Computed single mutations in a nanobody against chorismate mutase

The target is chorismate mutase from Sulfuricurvum, an enzyme that converts chorismate to prephenate in the synthesis of aromatic amino acids; the chain used may be one domain of it. The effects and structures described here are plausible predictions from a structural model, and none has been confirmed by experiment.

Target sequence: MTSLPDIRSAIDKIDSKIIALIADRRSLVLSAAPFKDSPVGETGVRVPERITSMLLSIRLQADEKGLDPDFMEKLFSELIEHSIGLEHEEWLSLAENK

The site combines helical residues (Ala33, Pro34, Pro48, Ile84, Gly85, His88, Glu89 and Trp91 to Leu94) with loop residues (Lys36, Asp37, Pro39, Val40, Arg46 and Ala95 to Lys98). It therefore offers greasy and aromatic surface, charges of both signs and exposed backbone.

The binder is a nanobody, numbered sequentially along its chain.

Starting binder sequence: QVQLVESGGGLVQAGGTLKLSCAASGSSFSILAMAWYRQAPGKQRELVASILTDGYTYYADSVKGRFTISKDNAENTLYLRMNSLKPEDTAVYYCKAVVSASGRRLGYWGQGTQVTVSS

The predicted pose of the binder on its target:
Amino acid sequence: MTSLPDIRSAIDKIDSKIIALIADRRSLVLSAAPFKDSPVGETGVRVPERITSMLLSIRLQADEKGLDPDFMEKLFSELIEHSIGLEHEEWLSLAENK
Amino acid sequence: QVQLVESGGGLVQAGGTLKLSCAASGSSFSILAMAWYRQAPGKQRELVASILTDGYTYYADSVKGRFTISKDNAENTLYLRMNSLKPEDTAVYYCKAVVSASGRRLGYWGQGTQVTVSS
Repeated sequence: MTSLPDIRSAIDKIDSKIIALIADRRSLVLSAAPFKDSPVGETGVRVPERITSMLLSIRLQADEKGLDPDFMEKLFSELIEHSIGLEHEEWLSLAENK
Repeated sequence: QVQLVESGGGLVQAGGTLKLSCAASGSSFSILAMAWYRQAPGKQRELVASILTDGYTYYADSVKGRFTISKDNAENTLYLRMNSLKPEDTAVYYCKAVVSASGRRLGYWGQGTQVTVSS
């Protein structure tokens, strides 16, 4: 990195990669909906134990990389809640129309 | 077969309140979820709120804090209480039930009830 404009350009490229990864994650979340046949248990749309496990993993990874675990948990909590809503809507839509 | 009948729509001034009802009837079935959708003129039908058989609820961001979904299991009736109504809430509101039958998820729709919010 040799200048402020060069650094800003590199950040922009990273942000584009983050957005692409979020899009990939969204596709996987939606792909889970057909496998959820009940609102309860392991195959439910919202699984609190799964959410807790994901956030713990995110905190440990953040800490390992020298990132603020509280900030990373907050960021991923927003992403996870948004994703649950998207998956729930997809789940409702997959019911065969009668 | 499941039949769904919506009621409670009408004309209301902005800031007002309405309560929609959806009565479910029919043959033996296991309801997994019930939901309210809405469709404004020229727009796609969108999910407003849903309630799972265990009572877990979901809301669209545009209605959070203003609308409340609930279900009376004894009367097999779904409700949507709409507070602080805005002109943007004007739409036909549809009830949907997702049921389990023979290992398949089936979706049934009501005929809709018109909600019109005037400024």

In the starting model, CDR2 faces target residues Pro39, Val40, Arg46 and His88, while CDR3 runs along Trp91 to Lys98. Each candidate below carries one mutation and is compared with the best design so far.

Candidate 1 carries leucine 52 to valine. In CDR2 of the starting design, Leu52 rests against target residues Pro39 and His88. The mutation is predicted to be strongly advantageous, and it becomes the best design so far. Val52 keeps Pro39 but gives up His88, while binder Tyr58 gains a hydrogen bond to target Arg46 and binder Arg105 reaches Asp37. The smaller side chain may let its neighbors settle better.

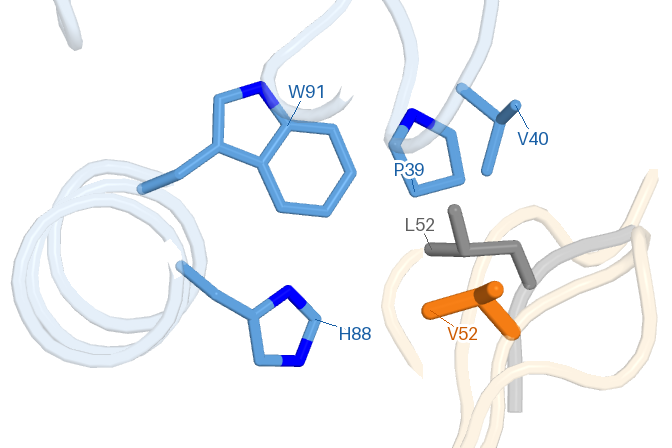
Leucine 52 to valine, with the old side chain gray, the new one orange and target residues Pro39, Val40, His88 and Trp91 blue. Throughout, dashed lines are the polar contacts of just the one model drawn; the text goes by what most predictions agree on, which may be fewer bonds.

Candidate 2 carries arginine 105 to tyrosine. Arg105, in CDR3, hydrogen-bonds through its side chain to the backbone of target Lys36, lies against Asp37 and Trp91, and pairs backbone to backbone with Glu96. The change is expected to reduce affinity greatly, so the best design so far stands. The model finds no dependable placement for Tyr105. Loss of the long, positively charged side chain is a likely cause.

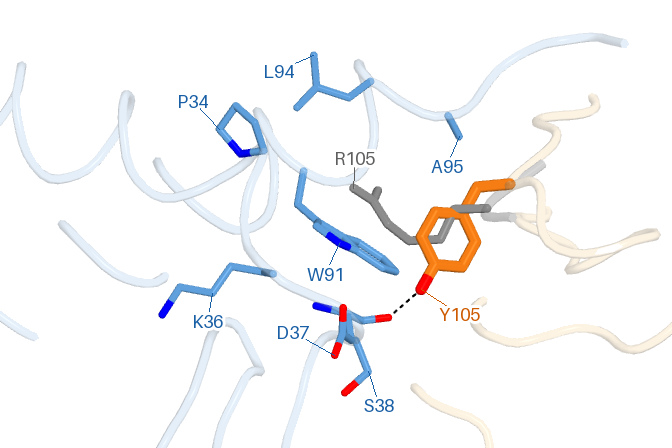
Arginine 105 to tyrosine, with target residues Pro34, Lys36, Asp37, Ser38, Trp91, Leu94 and Ala95.

Candidate 3 carries tyrosine 56 to aspartate. Tyr56, in CDR2, lies against target Arg46. The mutation is predicted to be tolerated, with affinity about unchanged, and it is not carried forward. Asp56 forms a salt bridge with Arg46, and the backbone of binder Thr57 also bonds to that residue. Against this, Tyr58 loses its hydrogen bond to Arg46 and its contact with Ile84, and Arg105 leaves Asp37. The gains and losses probably offset each other.

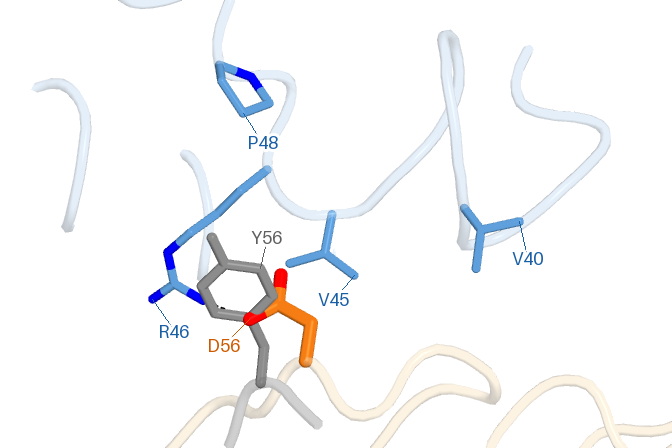
Tyrosine 56 to aspartate, with target residues Val40, Val45, Arg46 and Pro48.

Candidate 4 carries glycine 107 to tryptophan. Gly107, in CDR3, has no side chain and meets the target through backbone hydrogen bonds with Glu96 and Lys98. This mutation is predicted to be severely damaging, and the best design so far is kept. Trp107 has no reliable modelled position. Its large ring system probably does not fit where the two backbones run so close.

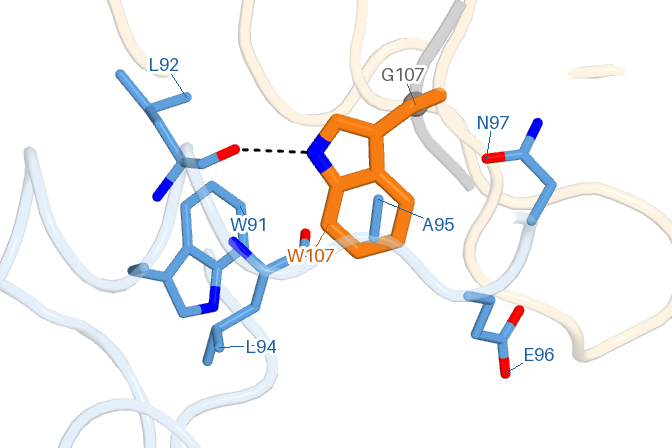
Glycine 107 to tryptophan, with target residues Trp91, Leu92, Leu94, Ala95, Glu96 and Asn97.

Candidate 5 carries leucine 106 to methionine. Leu106, in CDR3, sits against target residues Glu96 and Lys98. The swap is expected to hurt, and the previous design remains the reference. Met106 retains Lys98 but not Glu96, and neighboring Arg105 loses its hydrogen bond to the backbone of Lys36. Methionine's more flexible chain may fill this spot less well, although both residues are hydrophobic.

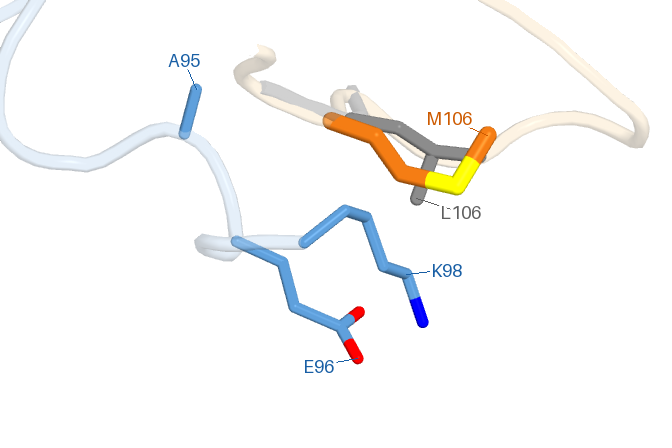
Leucine 106 to methionine, with target residues Ala95, Glu96 and Lys98.

Candidate 6 carries tyrosine 58 to isoleucine. Tyr58, in CDR2, hydrogen-bonds to target Arg46 and covers Ile84, Gly85 and His88. A reduction in affinity is predicted, and the mutation is dropped. Ile58 touches only His88. It has neither the aromatic ring nor the hydroxyl of tyrosine, which probably accounts for the lost contacts.

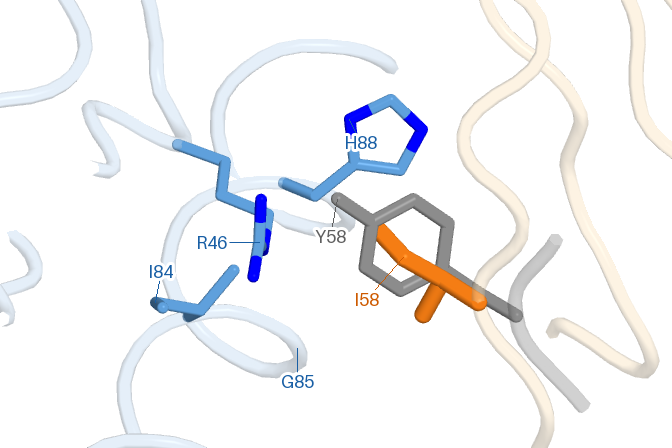
Tyrosine 58 to isoleucine, with target residues Arg46, Ile84, Gly85 and His88.

Candidate 7 carries arginine 105 to tryptophan. The residue replaced is the same Arg105, with its side-chain bond to the Lys36 backbone, its contacts with Asp37 and Trp91, and its backbone pairing with Glu96. The mutation is expected to hurt badly, leaving the best design so far in place. Trp105 cannot be placed with confidence. As with tyrosine here, an aromatic ring seems a poor substitute for a long, charged chain.

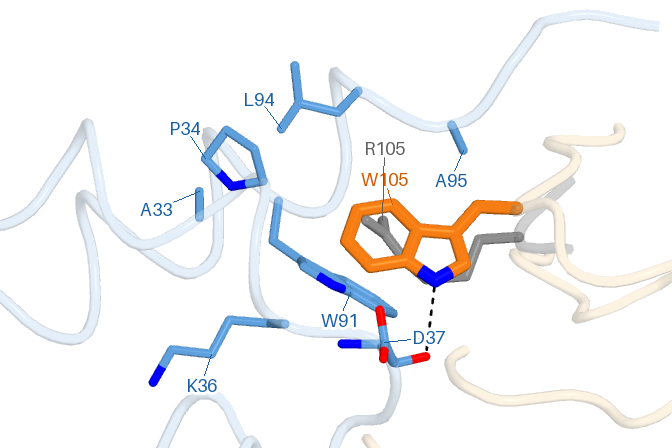
Arginine 105 to tryptophan, with target residues Ala33, Pro34, Lys36, Asp37, Trp91, Leu94 and Ala95.

Candidate 8 carries glycine 107 to glutamine, again at the position that pairs by backbone with target Glu96 and Lys98. It is predicted to be damaging and is not adopted. Yet Gln107 keeps both backbone pairings, and its side chain adds hydrogen bonds to the backbone of Ser93 and Ala95 and contacts with Ala95 and Asn97. Binder Arg105 loses Asp37. The added contacts evidently do not repay the cost, perhaps because any side chain crowds this spot.

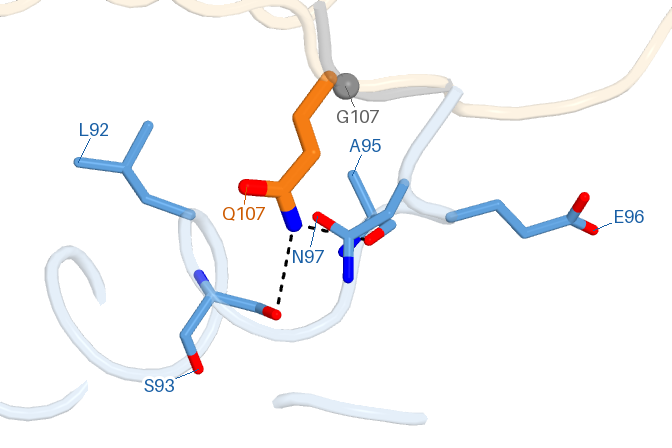
Glycine 107 to glutamine, with target residues Leu92, Ser93, Ala95, Glu96 and Asn97.

Candidate 9 carries tyrosine 58 to aspartate, replacing the ring that covers target residues Ile84, Gly85 and His88 and bonds to Arg46. Affinity is expected to fall sharply, and the best design so far is unchanged. No trustworthy position emerges for Asp58. A small, charged side chain is probably unable to replace tyrosine's broad aromatic surface, even with Arg46 nearby.

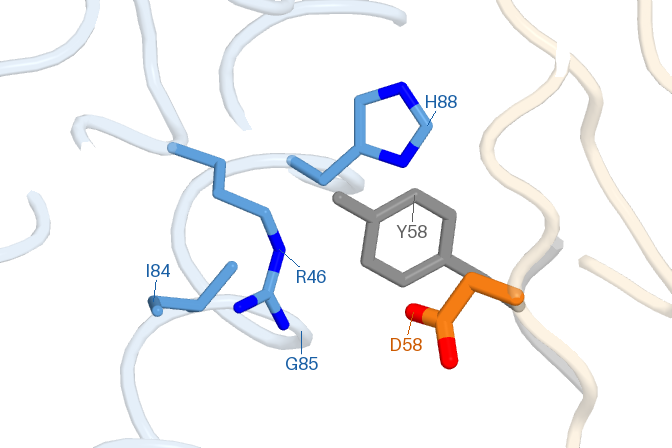
Tyrosine 58 to aspartate, with target residues Arg46, Ile84, Gly85 and His88.

Candidate 10 carries tyrosine 108 to aspartate. Tyr108, in CDR3, lies against target Lys98. The mutation is predicted to be highly damaging, and it is set aside. Asp108 still touches Lys98, but no salt bridge appears. Binder Arg104 is no longer close to the like-charged Lys98, and Arg105 loses Asp37. Loss of the aromatic ring is a plausible cause, though the contacts do not fully explain so large a drop.

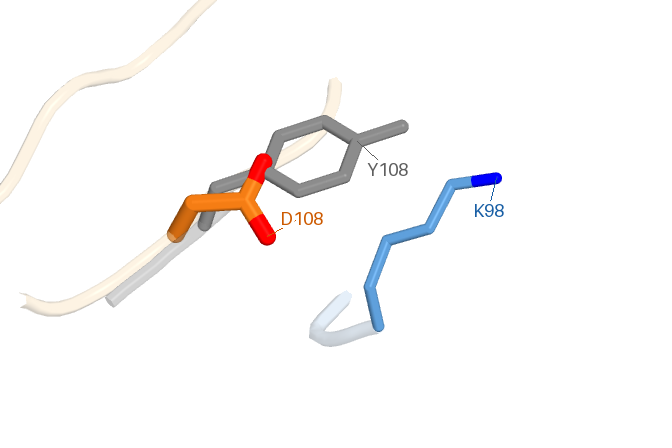
Tyrosine 108 to aspartate, with target residue Lys98.

Candidate 11 carries serine 50 to proline. Ser50, in CDR2, both touches and hydrogen-bonds to target His88. The exchange is expected to reduce affinity severely, and the best design so far holds. Pro50 has no settled pose. Proline lacks serine's hydroxyl and stiffens the backbone, and either could be responsible.

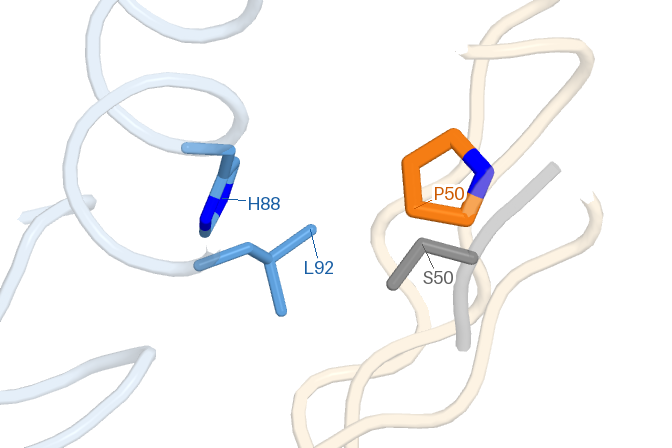
Serine 50 to proline, with target residues His88 and Leu92.

Candidate 12 carries aspartate 54 to glutamate. Asp54, in CDR2, rests against target Val40. The mutation is predicted to be advantageous, by a plain margin, and is carried forward as the best design so far. Glu54 makes the same contact with Val40 and keeps the negative charge on a slightly longer chain. The listed contacts do not show where the gain comes from.

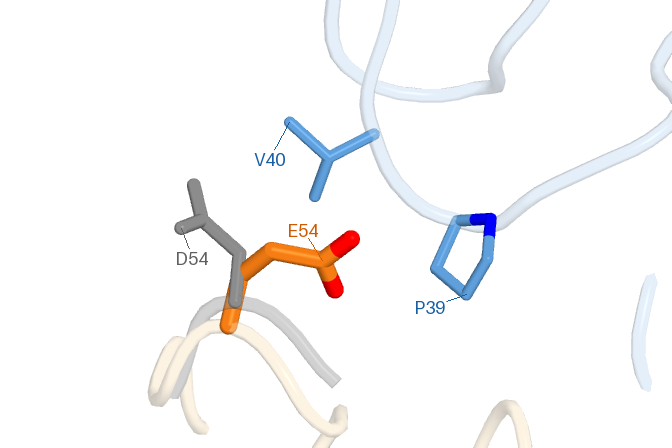
Aspartate 54 to glutamate, with target residues Pro39 and Val40.

Candidate 13 carries glycine 107 to threonine, at the backbone-paired position beside target residues Glu96 and Lys98. It is expected to hurt, and the design with Glu54 stays the reference. Thr107 preserves both backbone pairings, but binder Val98 loses its contact with target Leu92. Even a modest side chain here may disturb the surrounding fit.

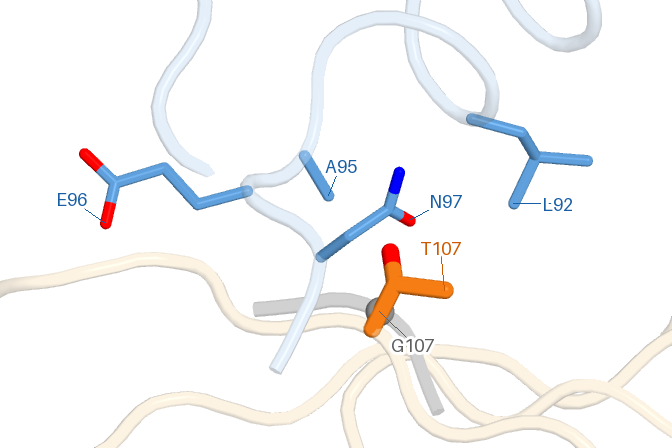
Glycine 107 to threonine, with target residues Leu92, Ala95, Glu96 and Asn97.

Candidate 14 carries tyrosine 56 to glutamate. Tyr56 now lies against target residues Val40 and Arg46. The mutation is predicted to be very damaging and is not kept. Glu56 forms a salt bridge with Arg46, and Ser50 makes contact with His88, but the Val40 contact disappears and Tyr58 loses its hydrogen bond to Arg46. The new salt bridge apparently does not make up for the tyrosine's lost surface.

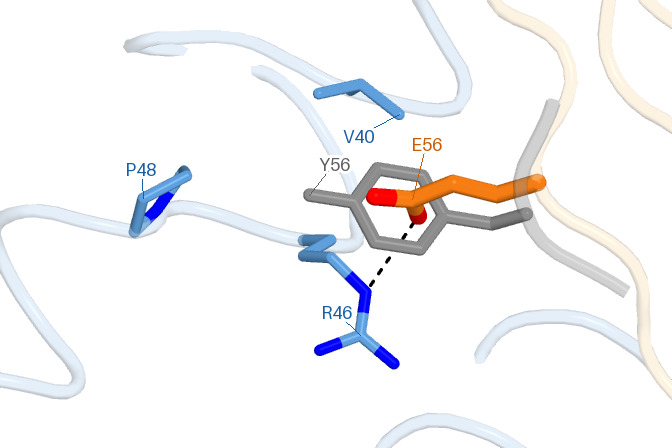
Tyrosine 56 to glutamate, with target residues Val40, Arg46 and Pro48.

Candidate 15 carries glutamate 54 to valine, at the position that touches target Val40. Affinity is expected to drop steeply, and Glu54 is retained. The model gives Val54 no firm position. Valine might seem a natural partner for another valine, but it removes the negative charge, which may matter here even though no salt bridge is seen.

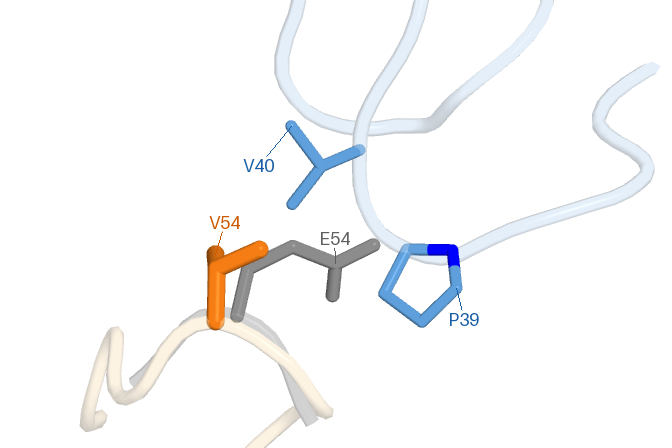
Glutamate 54 to valine, laid onto the earlier design's pose, with target residues Pro39 and Val40.

Candidate 16 carries alanine 33 to proline. Ala33, in CDR1, lies near target residues His88, Trp91 and Leu92 but makes only marginal contact. The mutation is predicted to be profoundly damaging, so the best design so far continues. Pro33 is not placed reliably. Since little direct contact was at stake, proline's constraint on the backbone is the likelier cause.

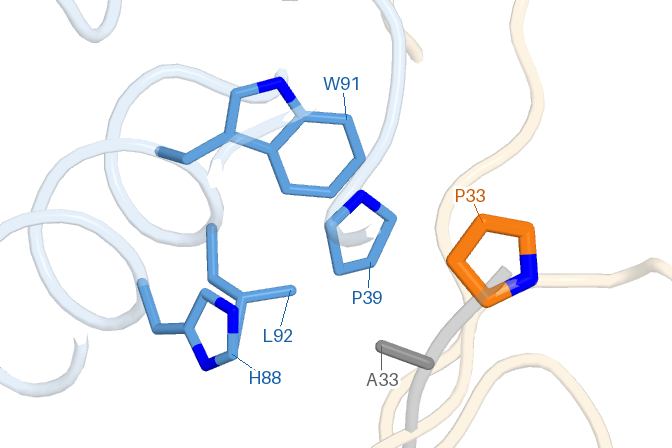
Alanine 33 to proline, with target residues Pro39, His88, Trp91 and Leu92.

Candidate 17 carries tyrosine 58 to aspartate, the mutation of candidate 9, now alongside Glu54. Tyr58 again bonds to target Arg46 and covers Ile84, Gly85 and His88. The change is once more expected to hurt greatly, and it is rejected. Asp58 has only a faint contact with Gly85. Loss of the aromatic surface remains the probable reason.

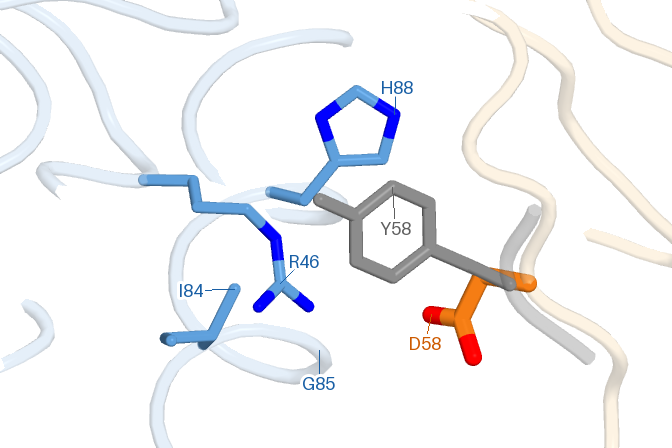
Tyrosine 58 to aspartate in the later design, with target residues Arg46, Ile84, Gly85 and His88.

Candidate 18 carries tyrosine 108 to lysine, replacing the ring that rests on target Lys98. It is predicted to be damaging, and the best design so far is unchanged. Lys108 keeps no lasting contact with the target. Leu106 also loses Glu96, and Gly107 loses its backbone pairing with Lys98. Repulsion between two positive charges probably adds to the loss of the ring.

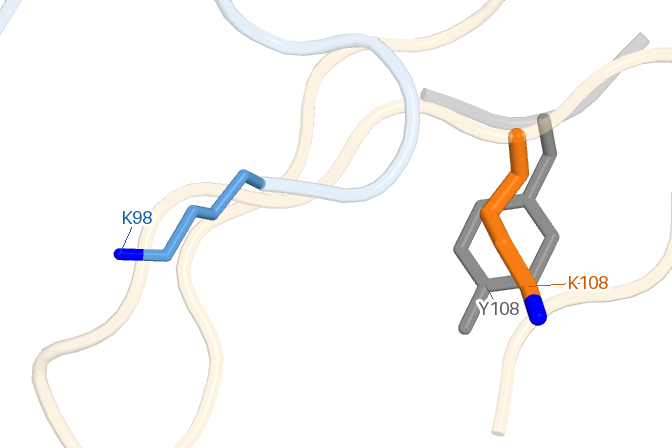
Tyrosine 108 to lysine, with target residue Lys98.

The overall best is thus the design from candidate 12, which carries valine 52 and glutamate 54 and is predicted to bind far better than the starting design.

Final binder sequence: QVQLVESGGGLVQAGGTLKLSCAASGSSFSILAMAWYRQAPGKQRELVASIVTEGYTYYADSVKGRFTISKDNAENTLYLRMNSLKPEDTAVYYCKAVVSASGRRLGYWGQGTQVTVSS

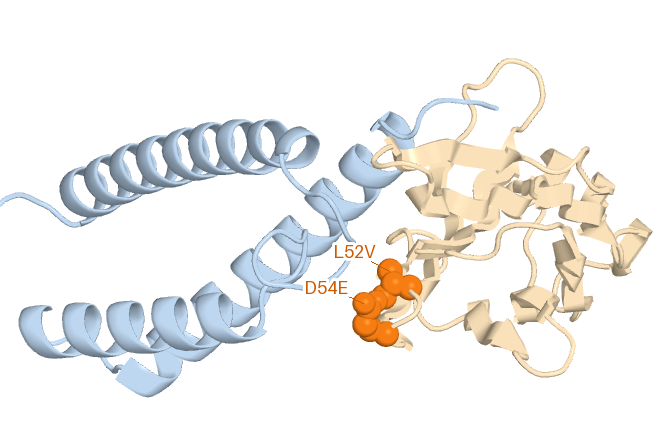
The whole final complex, with the target pale blue, the binder pale orange and the side chains that differ from the start as orange spheres.

What this target wants from a binder, as far as the predictions show, is a CDR2 and a CDR3 that do different work. In CDR2, they favor a compact hydrophobic residue at 52 against target Pro39, and an acid at 54 beside Val40, with glutamate ahead of aspartate and valine strongly disfavored. Tyrosine is preferred at 58, where it spans Arg46, Ile84, Gly85 and His88; isoleucine and aspartate both fall short. At 56, tyrosine is the safer choice: aspartate is about equal in one background, glutamate much worse in another, and both form a salt bridge with Arg46. Serine suits 50, beside His88.

In CDR3, the predictions favor a long, positively charged arginine at 105, leucine at 106, and tyrosine at 108 against Lys98. Position 107 is best left as glycine, since tryptophan, glutamine and threonine all hurt, even where the backbone pairing survives. Proline is best avoided at 33 and 50, and so are aromatic rings at 105. The broader lesson is that an added contact or salt bridge is not a gain in itself; it has to outweigh what the rest of the interface gives up.